# Side-chain requirements of a nanobody against OB1501

The site on OB1501, a putative bacterial regulatory protein, posed a mixed chemical problem. Isoleucine and valine side chains from its strands and helices formed a nonpolar surface, with aspartates and backbone polar groups close by. A binder had to cover the nonpolar surface without depriving those polar groups of hydrogen-bond partners.

Target sequence: MNLSLINIGFGNVVSANRIISIVSPESAPIKRIITVARDNNKLVDATYGRRTRAVIITDSDHVVLSAVQPETVGQRVISNDEISDE

Starting nanobody (VHH) sequence: EVQLVESGGGVVQPGGSLRLSCAASGFTFFLSVIAWYRQAAGIERELIASINPAESTSYVDSVKGRFTISRDNSENTMYLQMNSLRAEDTGLYYCARRYLKGNRAGYWGQGTLVTVSS

Co-folded model of the target and the binder:
């Protein structure tokens, strides 16, 4: 079980093993994190114009914005390693 | 190189307080989930408190209301304020960087000893 890819919308995937945290975009610390990531070319906007629902932080310092709800992304990480292959 | 260094342990009487520090280097601290674990003699390490990049905190029931985790991103340091200490809090305290999947700790410090005895 060395690699698990999680769909975060529109054909975009993130390795579940590299995810540090999945958080809401609402708090001030997270808004600052998004700004810093954008300024450092580390922001991946996977919302395609839809409302950001989840902010996914990875161990490569990338910050990924997704329109998938945080709870849904979290469930995909925890319960569903093999489904990411389909 | 990733390093986590715990400090602040010591000997304290029941009901007393200690503040532990975890100094971090070699990774991007403000993007990390950092946690405190403790290990009593003969027992596996147990997660007791964590703090994520949104500064949201989580505690195991046995320490809720007595322990407070915090972070200072400008100092790359996490803290654990321990109040109302009990004998069962005795153990080696570690800080660790955590990943989401499997509640895994990715990196460990060397630990700081806390002894609660009368």
């Amino acid at each position: 079980m060395n690699l698990s890819l999680i769909n975060i919308g529109f054909g975009n995937v993130v390795s579940a093993n590299r995810i540090i945290s999945i958080v809401s975009p609402e708090s001030a610390p997270i808004k600052r994190i998004i700004t810093v990531a954008r300024d450092n070319n580390k922001l991946v906007d996977a919302t395609y114009g839809r409302r950001t629902r989840a902010v996914i932080i990875t161990d490569s310092d990338h910050v990924v914005l997704s329109a998938v709800q945080p709870e849904t992304v979290g469930q995909r990480v925890i319960s569903n390693d093999e489904i990411s292959d389909e | 190189e990733v390093q986590l260094v715990e400090s602040g342990g010591g000997v304290v009487q029941p009901g007393g307080s200690l503040r532990l520090s975890c100094a971090a280097s070699g990774f991007t601290f403000f993007l990390s989930v950092i946690a405190w674990y403790r290990q009593a003699a003969g027992i596996e390490r147990e997660l007791i408190a964590s703090i994520n990049p949104a500064e949201s905190t989580s505690y195991v029931d046995s320490v809720k209301g007595r322990f407070t985790i915090s972070r200072d991103n400008s100092e790359n340091t996490m803290y654990l304020q321990m109040n109302s200490l009990r004998a069962e809090d005795t153990g080696l305290y570690y800080c660790a960087r955590r990943y989401l999947k499997g509640n895994r700790a990715g990196y460990w410090g060397q630990g700081t000893l806390v002894t609660v005895s009368s």

Nothing here was measured; every structure and outcome was a computed prediction. Each variant was built on, and compared with, the incumbent, meaning the best design up to that point. Numbering is sequential along each chain rather than by an antibody scheme, and residues belong to the binder unless marked as the target's.

## 1. T28N

Per the model, T28N probably did not alter affinity for the target. In CDR1, threonine and asparagine both lay against target D61 and hydrogen-bonded to it, suggesting that either small polar side chain could serve. The starting design remained the incumbent.

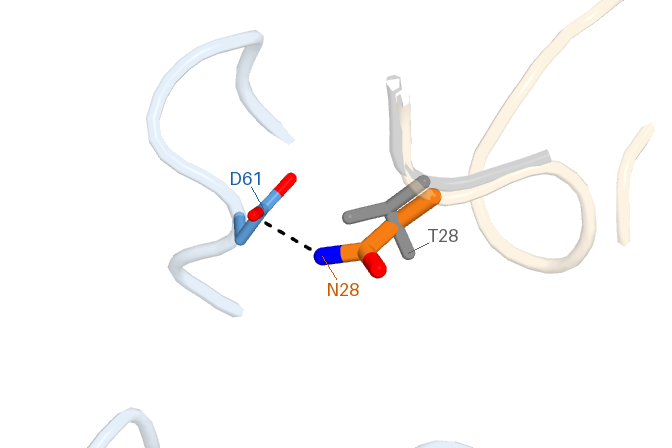
T28N beside target D61, with the old side chain in gray, the new one in orange and the target in blue. The close-ups each come from a single predicted structure, whose polar contacts are dashed; the text goes by what most predictions agree on, which may be fewer bonds.

## 2. L31I

With L31I introduced, binding was predicted to weaken. L31 in CDR1 had rested against target I33, I57 and D61, whereas the variant could not be placed reliably. Isoleucine is similarly nonpolar but branches nearer the backbone, so shape may have mattered. Leucine was retained.

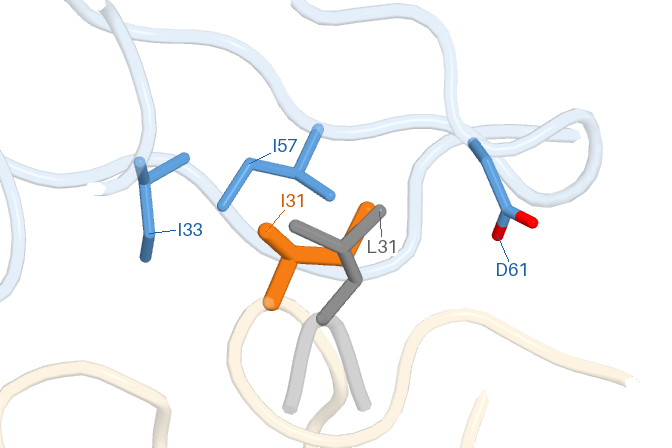
L31I with target I33, I57 and D61.

## 3. F30M, P53T, A54W

Together, F30M, P53T and A54W probably left the modelled binder holding the target less tightly. F30 had contacted target I33, while in CDR2, P53 had met target S21 and I57, and A54 target V23 and I30. No dependable binding geometry emerged, and the loss could not be assigned to any one replacement. None was kept.

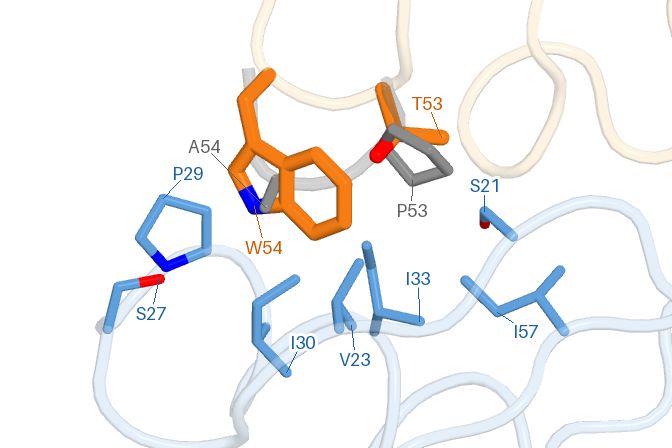
A54W and P53T among target S21, V23, I30 and I57.

## 4. L31G

According to the model, L31G probably lowered affinity, and the incumbent stood. Glycine removed the side chain that had covered target I33 and I57, and the variant's position on the target was uncertain. Lost nonpolar contact and a more flexible loop were both plausible causes.

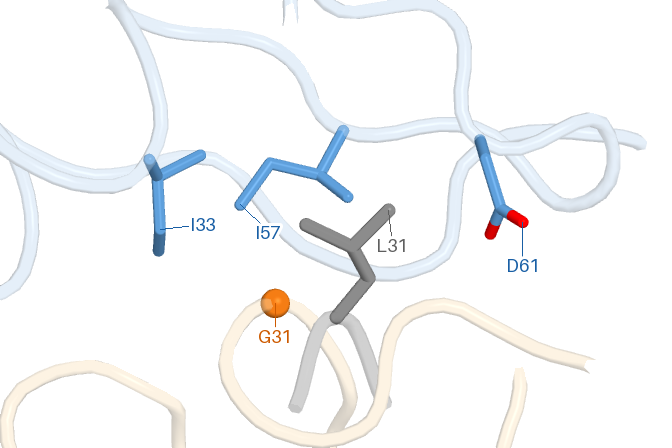
L31G with target I33, I57 and D61.

## 5. P53Y

Once P53Y was introduced, binding was expected to weaken. Proline had fitted against target S21 and I57, but the tyrosine variant had no well-defined placement. A large, rigid ring may have been hard to accommodate against these strand residues. The replacement was dropped.

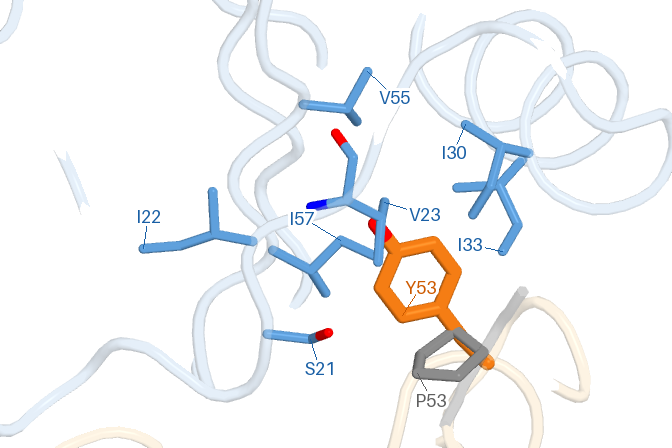
P53Y laid onto the earlier design's pose, near target S21, V23, I33 and I57.

## 6. L31D

L31D probably left the binder less tightly bound in the model, and it was rejected. No trustworthy complex was obtained. In leucine's place, aspartate would have brought a negative charge next to target I33, I57 and the like-charged D61, a setting unlikely to repay the cost of shedding water.

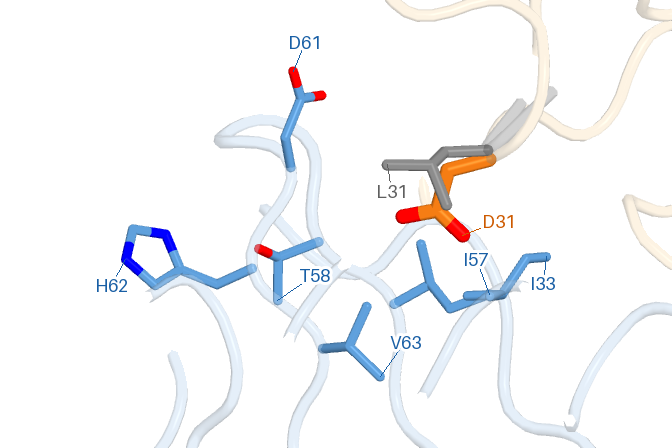
L31D laid onto the earlier design's pose, near target I33, I57 and D61.

## 7. F30P

Per the model, F30P probably boosted affinity greatly, and this variant became the incumbent. Phenylalanine had packed against target I33, which proline only grazed. Meanwhile, L100 in CDR3 gained a main-chain hydrogen bond to the backbone of target I20. Local contact did not explain the gain; proline may have restricted CDR1 to a shape that let the whole binder seat better.

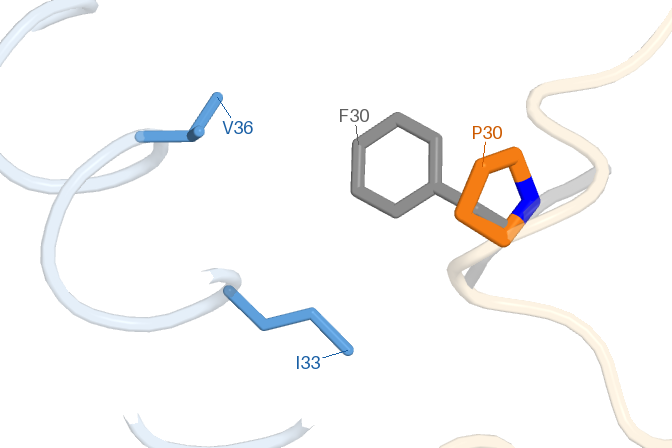
F30P with target I33 and V36.

## 8. V33W, Y99V, R104S

With V33W, Y99V and R104S in the binder, binding was predicted to weaken sharply. V33 had touched target I20, and R104 target N17. Y99 had lain across target R18, I20 and D59, hydrogen-bonding to the aspartate as a valine side chain could not. The variant lacked a reliable pose, leaving the separate effects unresolved, and was discarded.

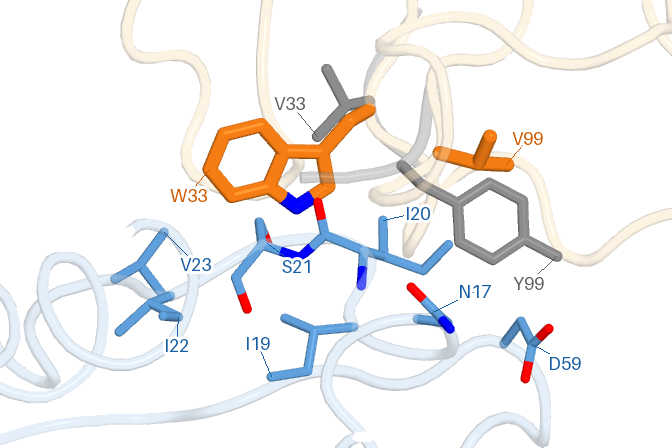
Y99V and V33W laid onto the earlier design's pose, near target I20, S21 and D59.

## 9. R98V

R98V probably loosened the computed binding, so arginine stayed. Both side chains only brushed target I20. Elsewhere, P53 gained contact with target S21 and K101 a hydrogen bond to target S4, but L100 lost its backbone bond to target I20. R98 may therefore have acted indirectly, by supporting the shape of CDR3.

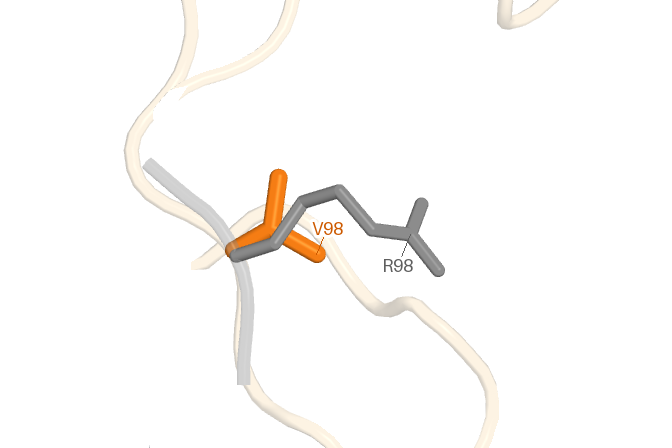
R98V, with no target residue close enough to be drawn.

## 10. V33L, A54L, R104H

The model indicated that V33L, A54L and R104H probably lowered affinity by a wide margin. V33 had met target I20, A54 target V23 and I30, and R104 target N17. The larger leucines might have crowded the interface, but without a credible pose this could not be distinguished from an effect of losing arginine. The incumbent was unchanged.

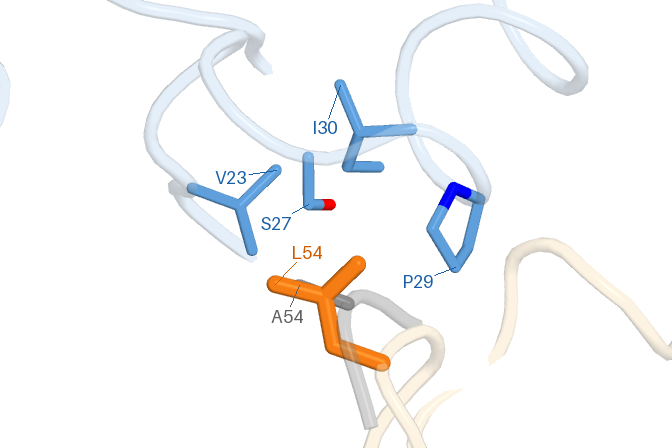
A54L with target V23, S27, P29 and I30.

## 11. T28N, Y99W, R104Y

When T28N, Y99W and R104Y were introduced, predicted binding weakened greatly, and the set was dropped. The variant could not be positioned with confidence. Because T28N had been tolerated in the starting design, suspicion fell on the CDR3 pair, where Y99 had hydrogen-bonded to target D59 and R104 had leaned on target N17.

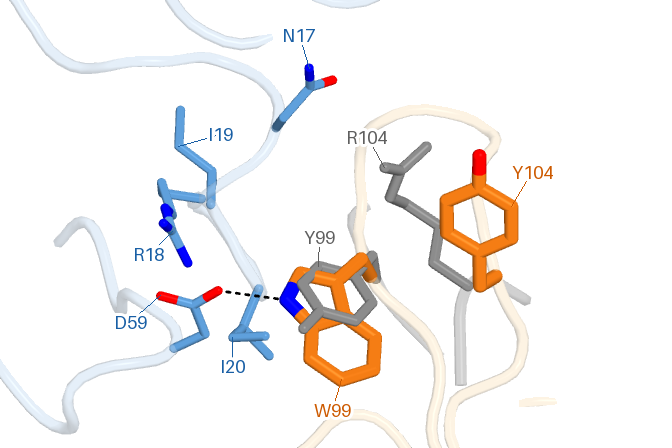
Y99W and R104Y with target N17, R18, I20 and D59.

## 12. S32Y, A54E, R97I

S32Y, A54E and R97I probably left the modelled binder gripping the target more tightly, and all three entered the incumbent. Whereas S32 had scarcely reached target I20, Y32 packed against target I20 and I57 and hydrogen-bonded to target D61 and the backbone of target T58. I97 made firmer contact with target I20 than arginine had. E54 merely skimmed target V23 and S24, giving up alanine's packing on target V23 and I30.

CDR1 also readjusted: the backbones of T28 and L31 gained hydrogen bonds to target D61 and S21, respectively, while V33 lost contact with target I20. Tyrosine's ring and hydroxyl appeared well matched to this mixed surface, although no variant isolated their contribution.

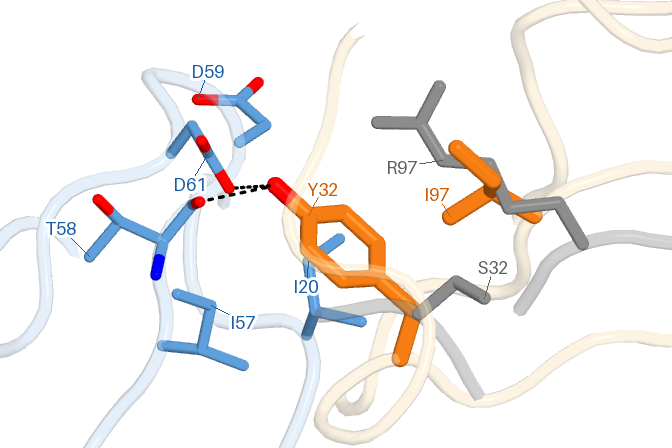
S32Y and R97I with target I20, I57, T58, D59 and D61.

## 13. L31Y

Per the model, L31Y probably lowered affinity severely, and leucine was kept. Tyrosine preserved the contacts with target S21, I33 and I57 and added target D61 and V63. However, T28 lost its backbone bond to target D61, P30 its packing on target I33, and Y32 its packing on target I57. This disturbance of CDR1 may have outweighed the gains, which included new contacts by E54.

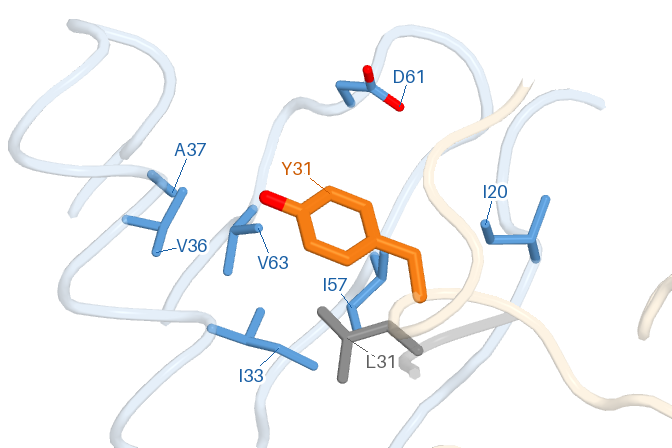
L31Y with target I33, I57, D61 and V63.

## 14. Y99Q, K101M, R104W

With Y99Q, K101M and R104W in place, binding was expected to be far weaker. These CDR3 positions had all supplied hydrogen bonds: Y99 to target D59, K101 to target S4 and N80, and R104 to the backbone of target N17. Disrupting them and removing positive charge may have been costly, but no convincing complex was available to show it. The incumbent stood.

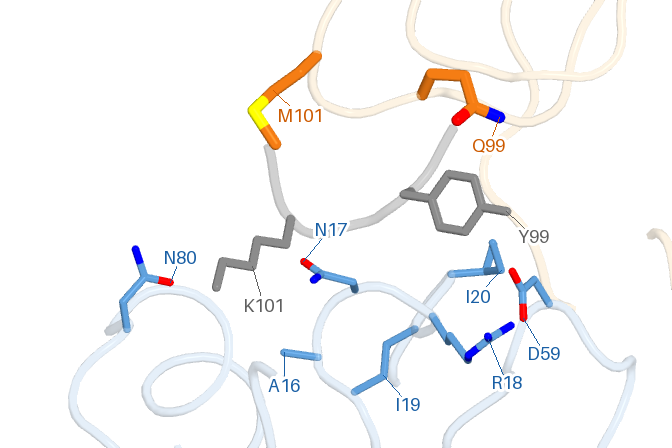
K101M and Y99Q laid onto the earlier design's pose, near target A16, R18, D59 and N80.

## 15. P53M

P53M probably tightened the computed binding, and the variant became the incumbent. Proline had contacted target S21 and V23; methionine reached target S21, I33 and I57. L31 shifted from target I57 to target D61 and lost its backbone bond to target S21, while Y32 gained a bond to the backbone of target D59. A flexible nonpolar chain may have fitted between the isoleucines better than the tyrosine tried earlier.

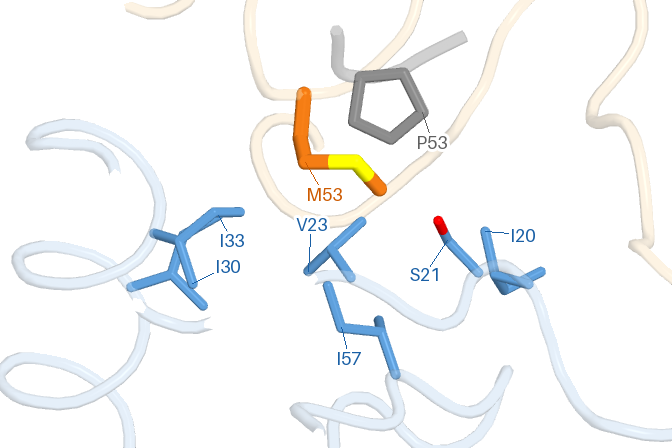
P53M with target S21, V23, I33 and I57.

## 16. L31W

By the model's estimate, L31W probably left affinity about the same, so it was not adopted. Tryptophan kept leucine's contacts with target I33 and D61 and spread onto target V36, A37, K42, H62 and V63. Losses may have offset this: Y32's bond to the target D59 backbone, M53's contact with target I57 and L100's with target V77. Bulk alone thus seemed a poor explanation for L31Y, although the incumbent had since changed.

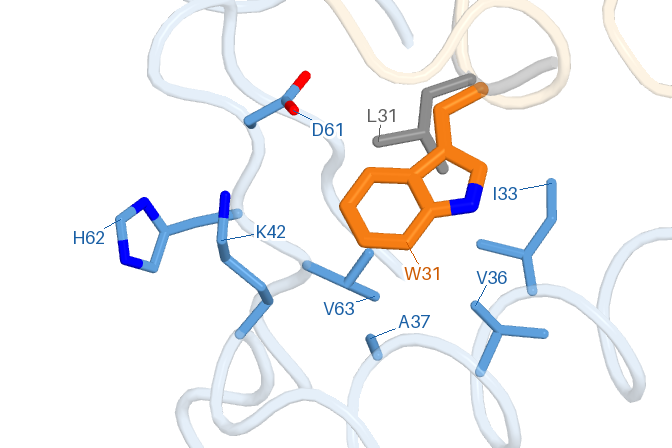
L31W with target I33, V36, A37, K42, D61, H62 and V63.

## 17. T28D, Y32F, L100G

On introducing T28D, Y32F and L100G, predicted binding fell steeply, and none was retained. The binding mode was left uncertain, and each replacement offered a possible cause. Aspartate brought like charge toward target D61, phenylalanine lacked the hydroxyl that had bonded to target D59 and D61, and glycine removed the side chain lying on target I19, I22 and V77.

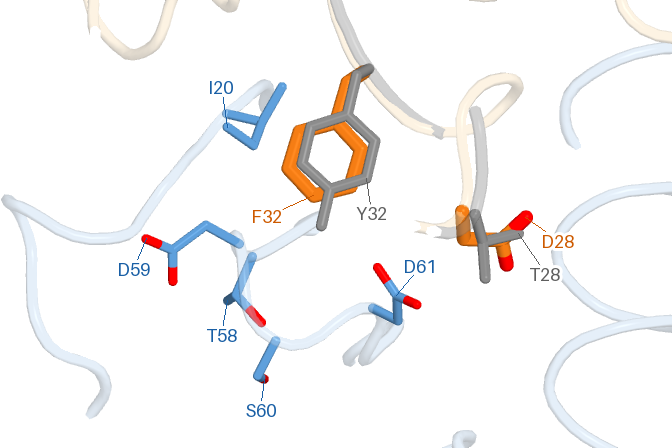
Y32F and T28D laid onto the earlier design's pose, near target I20, D59 and D61.

## 18. T28S, E54K, R98S

T28S, E54K and R98S probably left the binder far less tightly bound in the model, and the incumbent was kept. T28 had hydrogen-bonded to target D61 and E54 to target S27, while R98 had hardly met the target. No reliable arrangement was found. The charge reversal at position 54 was one candidate cause, and losing R98 was another, given the result of R98V.

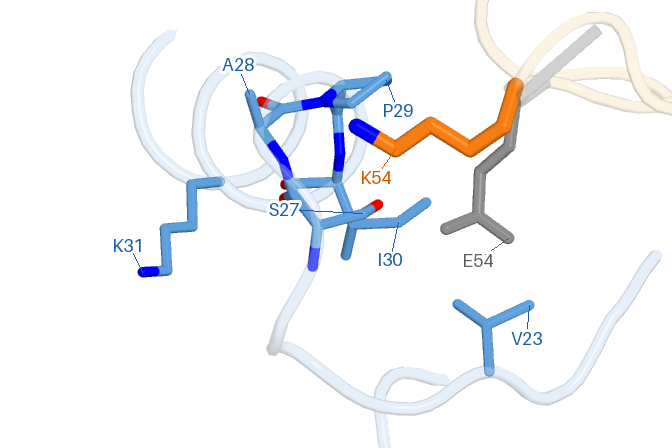
E54K laid onto the earlier design's pose, near target S27, I30 and K31.

## 19. E54F

Per the model, E54F probably lowered affinity greatly, and glutamate stayed. Phenylalanine lay against target V23, P29 and I30 but forfeited the hydrogen bond to target S27, and neighboring M53 lost its packing on target S21 and I33. The ring may have gained its own contacts at the expense of how CDR2 sat on the target.

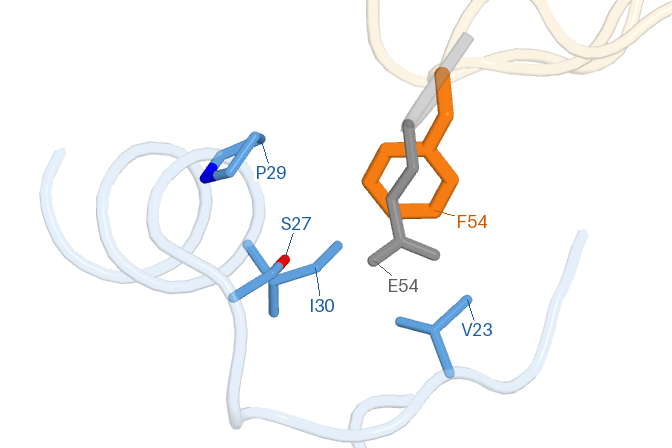
E54F with target V23, S27, P29 and I30.

## Final design and interface requirements

The best design overall was variant 15, which carried F30P, S32Y, P53M, A54E and R97I. It was predicted to bind far better than the starting design, with moderate confidence in the modelled interface.

Final sequence: EVQLVESGGGVVQPGGSLRLSCAASGFTFPLYVIAWYRQAAGIERELIASINMEESTSYVDSVKGRFTISRDNSENTMYLQMNSLRAEDTGLYYCAIRYLKGNRAGYWGQGTLVTVSS

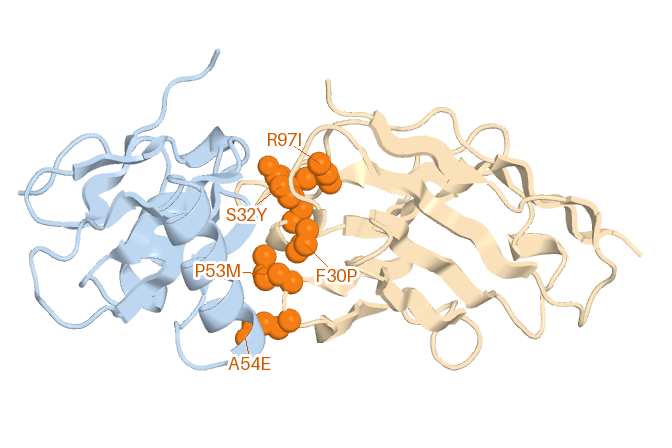
The whole final complex, with the target in pale blue, the binder in pale orange and the side chains that differ from the start as orange spheres.

The predictions favored nonpolar cover for the target's isoleucines, bordered by hydrogen bonds. In CDR1, this meant a small, neutral donor at position 28 for target D61, leucine at 31 on target I33, and valine at 33 on target I20. Tyrosine at 32 linked target I20 with target D59 and D61. Proline at 30 was strongly favored despite little direct contact. In CDR2, flexible methionine at 53 covered target I33 and I57, while glutamate at 54 bonded to target S27.

In CDR3, Y99 paired ring contact with a hydrogen bond to target D59. L100 lay on target I19, I22 and V77 and bonded backbone to backbone with target I19. K101 rested on target A16 and V77, and R104 bonded to the backbone of target N17. These four were replaced only in combinations, so the case for each was less direct. R98 appeared worth keeping, although it scarcely reached the target.

The predictions disfavored glycine, aspartate, isoleucine and tyrosine at binder position 31, tyrosine at 53, phenylalanine at 54, and every set that replaced Y99 or R104. A larger footprint was not enough: aromatic rings that added contacts while their neighbors lost others gave, at best, unchanged predicted affinity.